Q: The target is an acyl carrier protein from Pseudoalteromonas: MKNKQIIKELILIQNPSVDLSNEADFSSSFAELGLDSIDVMTIVLKIKRELGIDINDEQLSKLGTVSELIEFLDNK

The starting nanobody, numbered sequentially, is: QVQLVESGGGLVQAGGSLRLSCAASGSSSDVDLRGWYRQAPGKQRELVAVISVDPQTVYADSVEGRSTISSDNAKNTVYLQLSSLKPEDTAVYYCNASEYFYGNWKPRDSYWGQGTQVTVSS

Structure prediction before any mutation:
């Protein structure tokens, strides 16, 4: 996954208490990881800033886990 | 169940200002975020600004420093003040209310208004 490390870093900068130490954590929902709606919207905007990739509201509604987000970004 | 009605759009000269209003009727205790999105001709709908119940706010880079989102809970209304308007701000502006479902980011329900046109002439 090309974007795994940068997305992990963006998440941990946004919320340092998130635990992504195991592969299974990438399949947990954002809420299970402790990311609230403001965290996720902030991360989406940082992705636009850092990677130049827009994630619109309809696309975001289909992304429920960190691994789904990374896969979406890797296919851009 | 929530119905949203936008108002305050219109034609404005570049450098001008508008205040958009979004009144909600009905309610759900599950609404987590309220906000504004916009869709310009030929483009995908994009985030403008959101406000949480705390409140906390998030702004898209394109409007940061030129916009303020706020809420009046007594009136069940969210406002977007836009200033220093540019022709590229021309779009249909939609208000949104999203229910954050506990345990999952993917909201069960998302409510949208019909949209209000903002046109900024040069």
């Amino acid at each position: 996954m090309k974007n795994k490390q940068i997305i992990k870093e963006l998440i941990l900068i946004q919320n340092p208490s998130v635990d992504l130490s195991n592969e299974a954590d990438f399949s947990s929902s954002f809420a299970e990881l402790g990311l609230d709606s403001i965290d996720v919207m902030t991360i989406v905007l940082k992705i636009k800033r850092e990677l130049g990739i827009d994630i619109n509201d309809e696309q975001l509604s289909k992304l429920g886990t960190v691994s789904e987000l990374i896969e979406f970004l890797d296919n851009k | 169940q929530v119905q949203l009605v936008e108002s305050g759009g219109g034609l404005v000269q570049a450098g001008g200002s508008l205040r958009l209003s979004c009144a909600a009727s009905g309610s759900s205790s599950d609404v987590d975020l309220r906000g504004w999105y916009r869709q310009a001709p030929g483009k995908q709908r994009e985030l403008v600004a959101v406000i949480s119940v705390d409140p906390q706010t998030v702004y898209a880079d394109s409007v940061e420093g030129r916009s303020t989102i706020s809420s009046d809970n007594a009136k069940n209304t969210v406002y977007l003040q836009l200033s220093s308007l540019k022709p590229e701000d021309t779009a249909v502006y939609y208000c949104n209310a999203s229910e954050y479902f506990y345990g999952n980011w993917k909201p069960r329900d998302s409510y949208w208004g019909q949209g209000t046109q903002v046109t900024v002439s040069s």

A: All structures and binding changes here are a model's predictions, not measurements.

Q: What does Q to K at position 56, in CDR2, do?

A: The swap is predicted to be deleterious. Lysine keeps glutamine's contact with target I38 and adds a salt bridge to target D36. However, binder D54 now sits near D36 too, and repulsion between them may offset the gain.

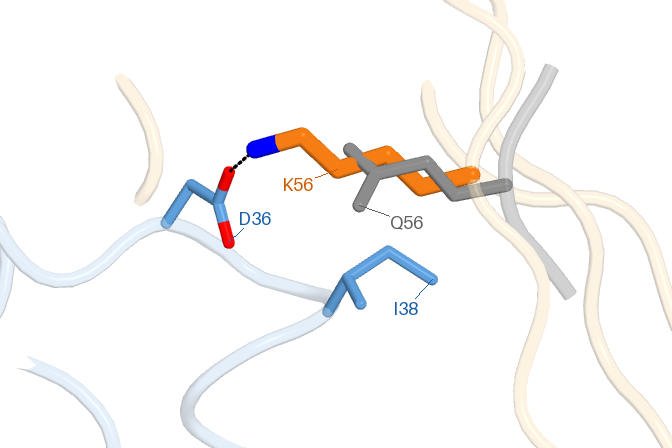
Q to K at position 56 beside target D36 and I38, with the old side chain gray, the new orange and the target blue. Each close-up shows one of several predicted models, with close polar atoms joined by dashes; the text follows the consensus of the predictions, so the two can differ.

Q: And G to Y at position 103, in CDR3?

A: This design is less likely to bind, by the model. The glycine backbone hydrogen-bonds to target S29, whereas tyrosine finds no lasting partner. Binder W105 reaches S29 instead, and binder D54 again approaches target D36. The loop may need glycine's flexibility.

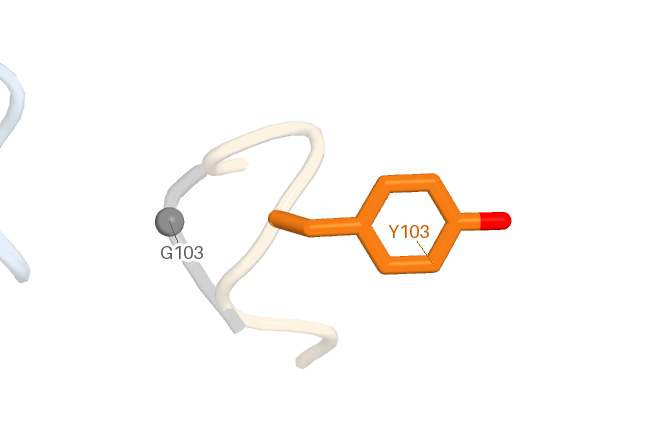
G to Y at position 103, with the old binder overlaid on the new pose.

Q: What about Y to D at position 59, in CDR2, with G to V at position 103?

A: The pair is predicted to be strongly deleterious. Binder Y59 only grazes target L45, while G103 supplies that backbone bond. The model cannot place the variant reliably, and either swap could be responsible.

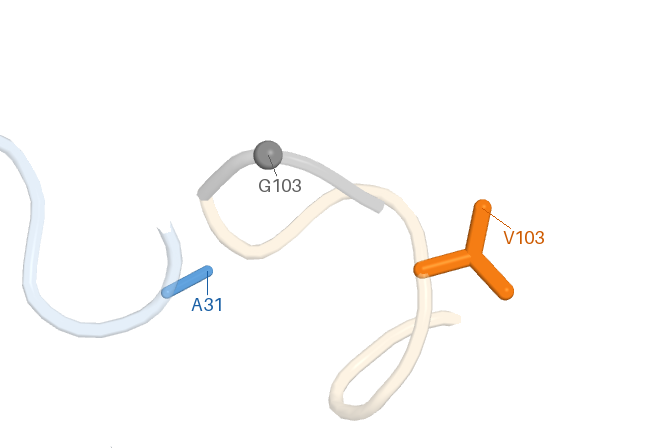
G to V at position 103 near target A31, overlaid on the earlier pose.

Q: Suppose we make V to L at position 31, in CDR1, and W to F at position 105, in CDR3?

A: Binding becomes much less likely, by the model, and the pose is uncertain. Binder V31 has no regular contact, but W105 lies against target F30, S37, V40, M41 and L60. A smaller ring might underfill that largely hydrophobic patch, though the swaps cannot be separated.

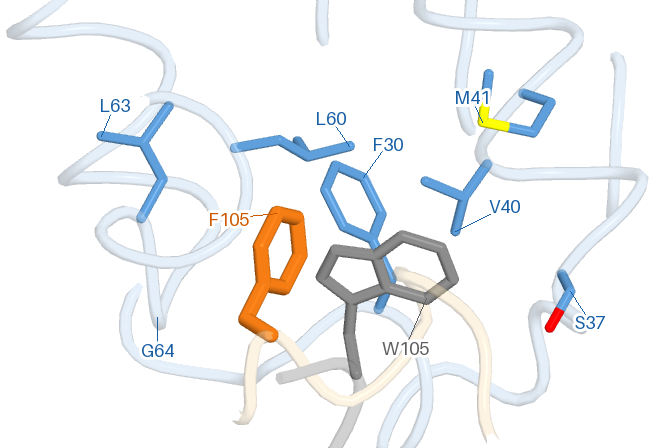
W to F at position 105 among target F30, S37, V40, M41 and L60.

Q: How about L to M at position 33, in CDR1, with Y to G at position 100, in CDR3?

A: The prediction is deleterious. Methionine keeps leucine's contacts with target S37 and I38 and adds M41, while neither residue at 100 holds a contact. Binder D54 nears target D36, but the cause remains unclear.

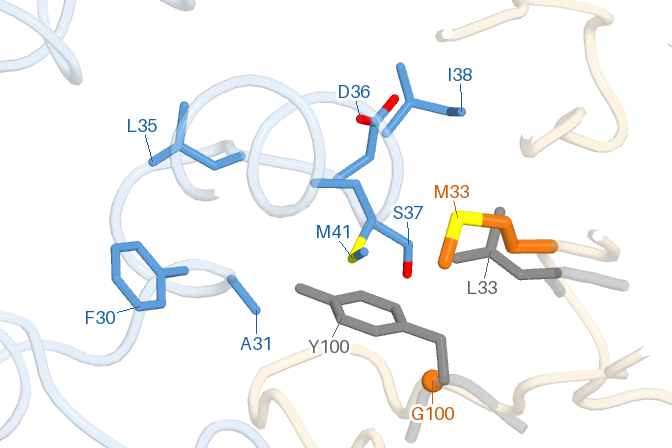
L to M at position 33 and Y to G at position 100, near target S37, I38 and M41.

Q: And L to M at position 33 with V to A at position 50, in CDR2?

A: This combination is far less likely to bind, by the model. Binder L33 and V50 normally cover target S37, I38 and M41. Alanine may leave a gap at M41, but there is no dependable pose to show it.

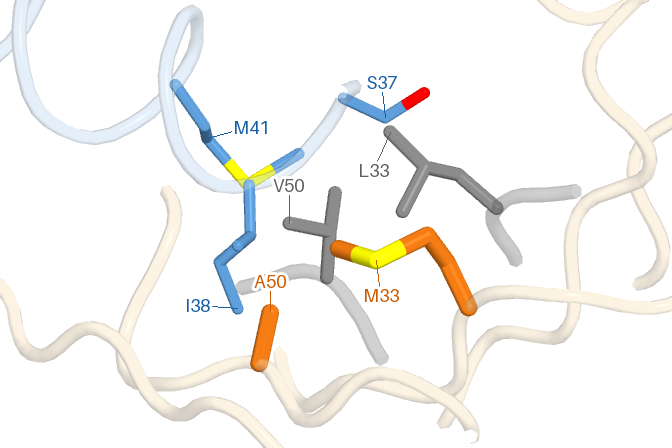
L to M at position 33 and V to A at position 50, beside target S37, I38 and M41.

Q: What happens with D to E at position 32, in CDR1, and Q to F at position 56?

A: Together they are predicted to be highly deleterious. Binder D32 hydrogen-bonds to target S37, and Q56 rests on target I38. Both replacements are larger and might crowd the site, although the variant's placement is too uncertain to tell.

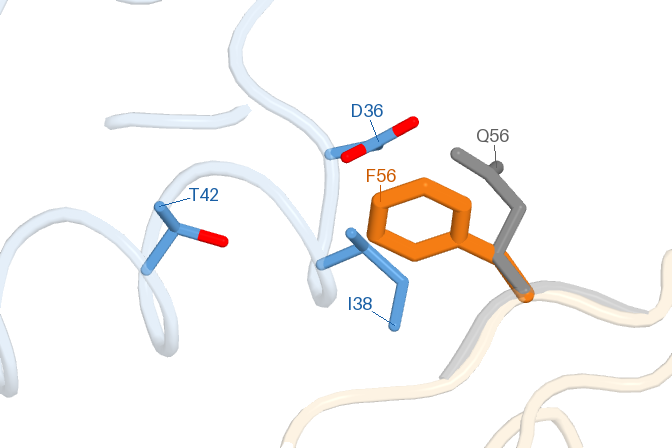
Q to F at position 56 near target D36, I38 and T42, overlaid on the earlier pose.

Q: Take Q to K at position 56 with P to G at position 107, in CDR3.

A: This design is more likely to bind, by the model, and becomes the baseline. Lysine again bridges to target D36, with binder D54 nearby. Glycine brushes target S61, where proline has no steady contact. Since the lysine alone ranks worse, glycine makes the difference here, perhaps by freeing the loop.

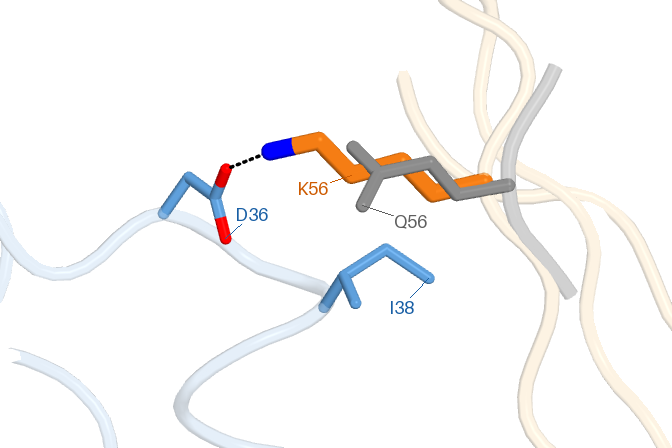
Q to K at position 56 beside target D36 and I38.

Q: From there, V to A at position 58, in CDR2, and W to F at position 105?

A: The pair is predicted to be beneficial, and both swaps carry forward. In the baseline W105 has lost its steady contacts, whereas phenylalanine settles against target S37, V40 and L60. Alanine only skims target I38 and L45, which valine presses against. Binder V50 gains target I38, and binder Y100 gains target S37 as binder D32 loses it. The surfaces may fit together differently, but neither swap earns sole credit.

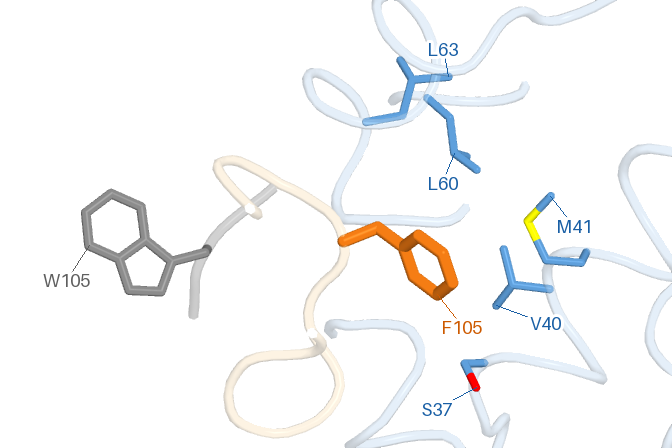
W to F at position 105 near target S37, V40, M41 and L60, with the old binder overlaid on the new pose.

Q: What does L to W at position 33 do?

A: It makes binding much less likely, by the model. Leucine touches target S37, I38 and M41, but tryptophan loses I38, and binder D32 regaining its bond to S37 does not compensate. The ring is probably too bulky.

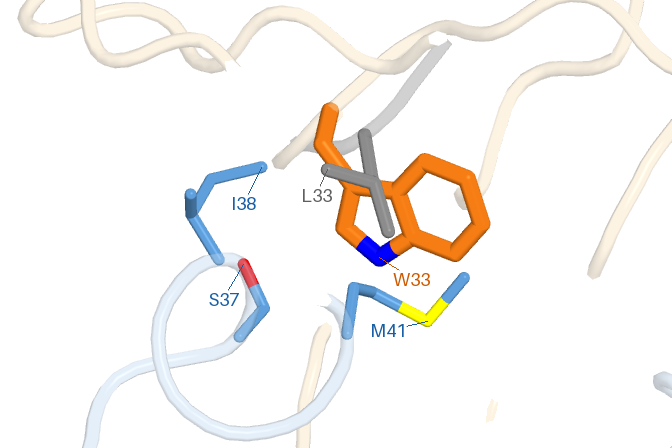
L to W at position 33 beside target S37, I38 and M41.

Q: And L to I at position 33 with V to I at position 50?

A: A strongly deleterious effect is predicted. Position 50 keeps target I38 and M41, but position 33 loses I38, and binder Y100 leaves target S37. Shape may matter as much as hydrophobicity here.

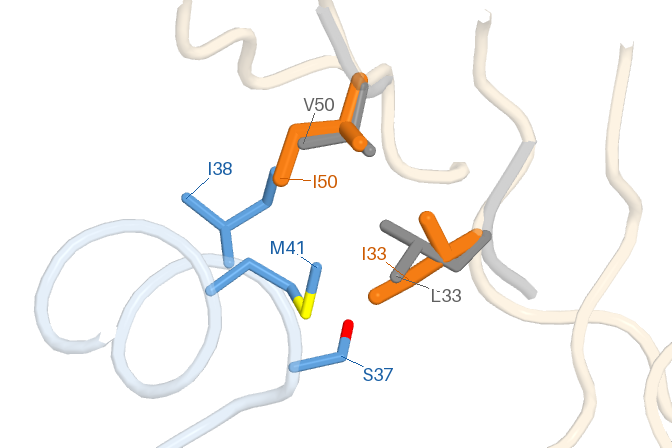
L to I at position 33 and V to I at position 50, near target S37, I38 and M41.

Q: How does Y to L at position 100 fare?

A: It is predicted to be beneficial and joins the baseline. Tyrosine hydrogen-bonds to the backbone of target L35 and lies against D36 and S37, while leucine merely grazes S37. Several other contacts also go, but binder N104 gains hydrogen bonds to target S29 and the backbone of F30 and A31. The smaller residue may let CDR3 settle there.

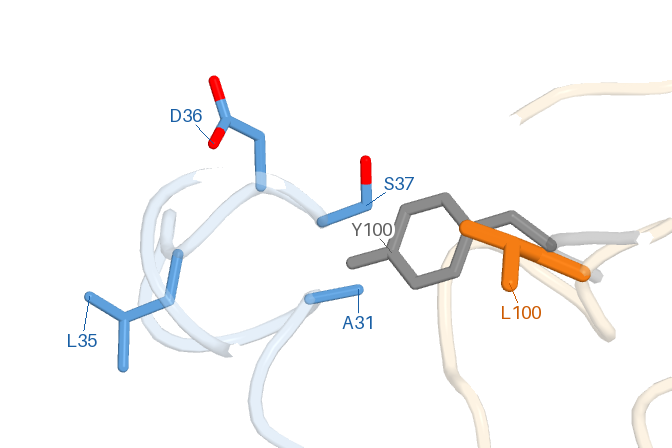
Y to L at position 100 near target A31, L35, D36 and S37.

Q: What about F to L at position 105?

A: By the model, this design is far less likely to bind. Phenylalanine covers target S37, V40, M41 and L60, while leucine reaches only F30, and binder N104 loses its hydrogen bonds. The ring appears to anchor the loop.

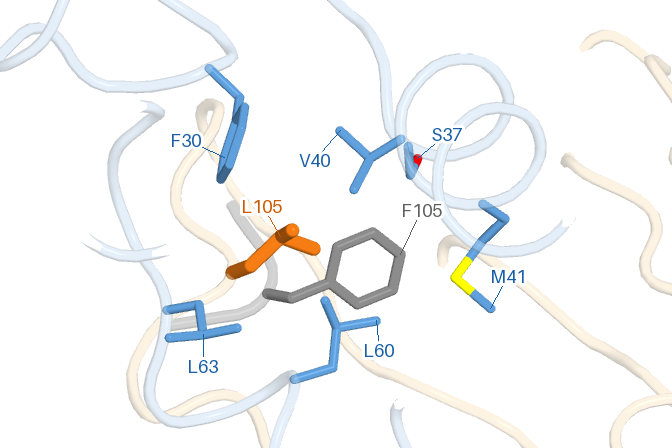
F to L at position 105 among target F30, S37, V40, M41 and L60.

Q: And K to N at position 56?

A: The swap is predicted to be sharply deleterious. Asparagine still touches target I38 but cannot form the salt bridge with target D36. That charge seems valuable in this baseline, although adding it to the starting design does not help.

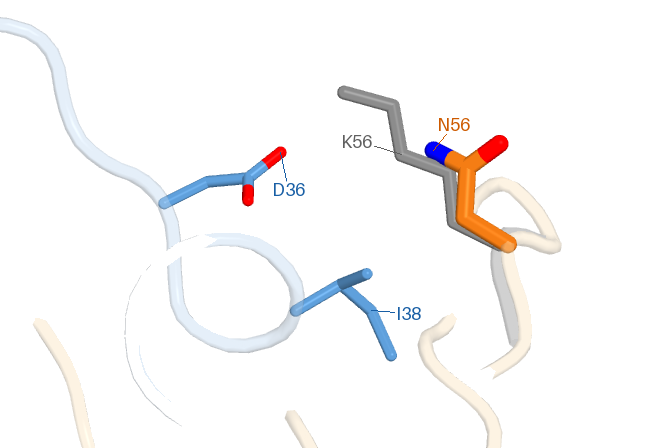
K to N at position 56 beside target D36 and I38.

Q: Suppose we make N to L at position 104, in CDR3?

A: Binding is less likely, by the model. Leucine lies against target S29, F30 and A31, but its side chain cannot make asparagine's hydrogen bonds. These polar groups apparently suit a polar partner.

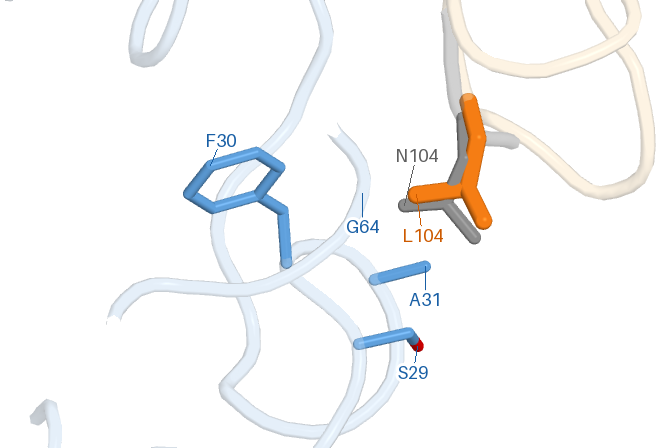
N to L at position 104 near target S29, F30 and A31.

Q: What of L to I at position 33 with L to I at position 100?

A: The prediction is strongly deleterious. Position 100 still grazes target S37, but position 33 again loses target I38. Binder N104's hydrogen bonds vanish, while binder D32 bonds to S37. Isoleucine's branch near the backbone could disturb either loop.

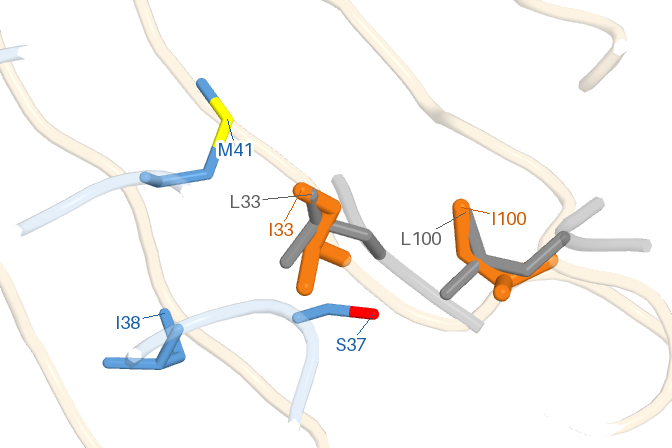
L to I at positions 33 and 100, near target S37, I38 and M41.

Q: And L to Q at position 33 with A to Y at position 58?

A: This design is much less likely to bind, by the model, and has no reliable pose. Glutamine replaces a hydrophobic partner of target I38, and tyrosine adds bulk where alanine skims target I38, T42 and L45. Either could spoil the fit.

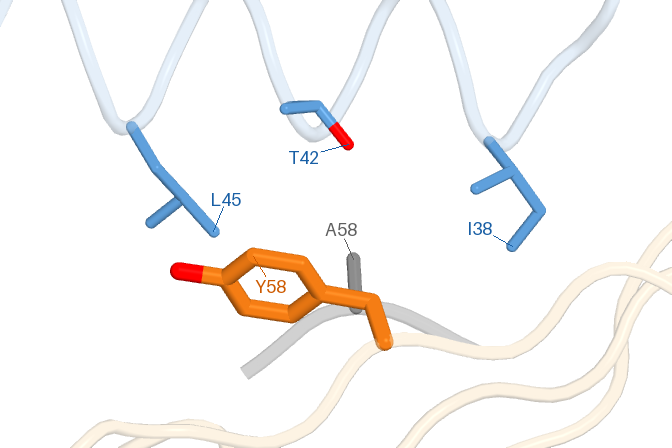
A to Y at position 58 near target I38, T42 and L45.

Q: How about Y to L at position 102, in CDR3, with G to V at position 103?

A: These swaps are predicted to be very deleterious. Both original residues brush target A31; leucine loses that contact, and valine grazes A31 and S29. Binder N104 loses its bonds to target S29 and F30, and binder S52 leaves target I38. Despite new contacts elsewhere, this suggests an unfavorable change in loop shape.

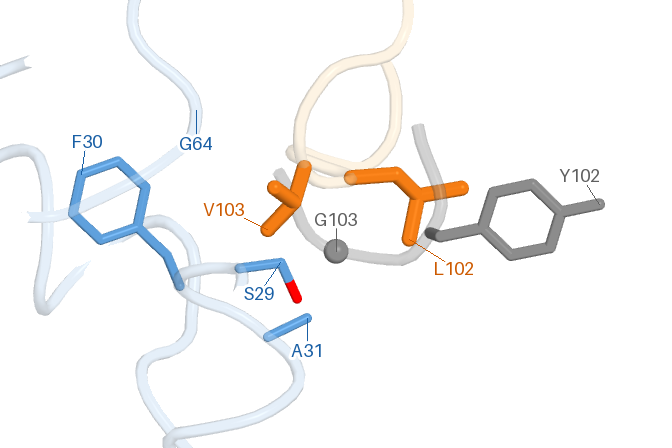
Y to L at position 102 and G to V at position 103 near target S29, F30 and A31, with the old binder overlaid on the new pose.

Q: Which design is best overall?

A: The one carrying K56, A58, L100, F105 and G107. By the model, it is far more likely to bind than the start, and its interface is confidently placed.

Its sequence is: QVQLVESGGGLVQAGGSLRLSCAASGSSSDVDLRGWYRQAPGKQRELVAVISVDPKTAYADSVEGRSTISSDNAKNTVYLQLSSLKPEDTAVYYCNASELFYGNFKGRDSYWGQGTQVTVSS

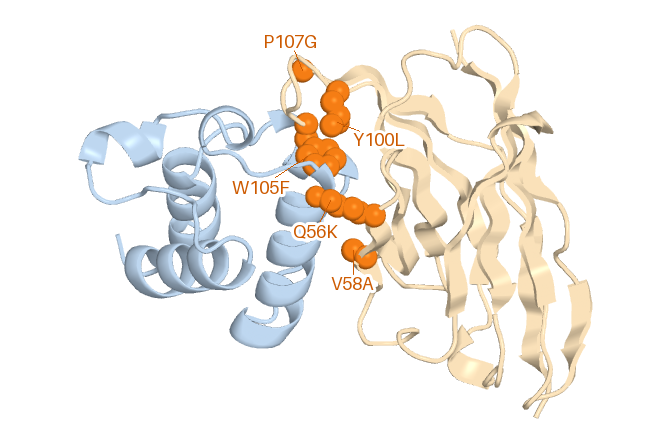
The final complex, with the target pale blue, the binder pale orange and changed side chains as orange spheres.

Q: What does this target want from a binder?

A: The predictions favor hydrophobic cover of target I38, V40, M41, L45 and L60, supplied by binder L33, L47, V50 and the aromatic F105. Around that core, they favor complementary charges: binder K56, R45, E46 and K106 pair with target D36, D57, K48 and E68, respectively. Binder N104 supplies hydrogen bonds to the target's S29 to A31 stretch, and the backbone of binder G107 bonds to target S61.

They also favor leucine at binder position 100 and, on evidence from paired swaps, a small residue at 58 and glycine at 107. They argue against replacing binder L33 or G103, removing the ring at 105, making 104 hydrophobic, or dropping the charge at 56 once the other swaps are in place.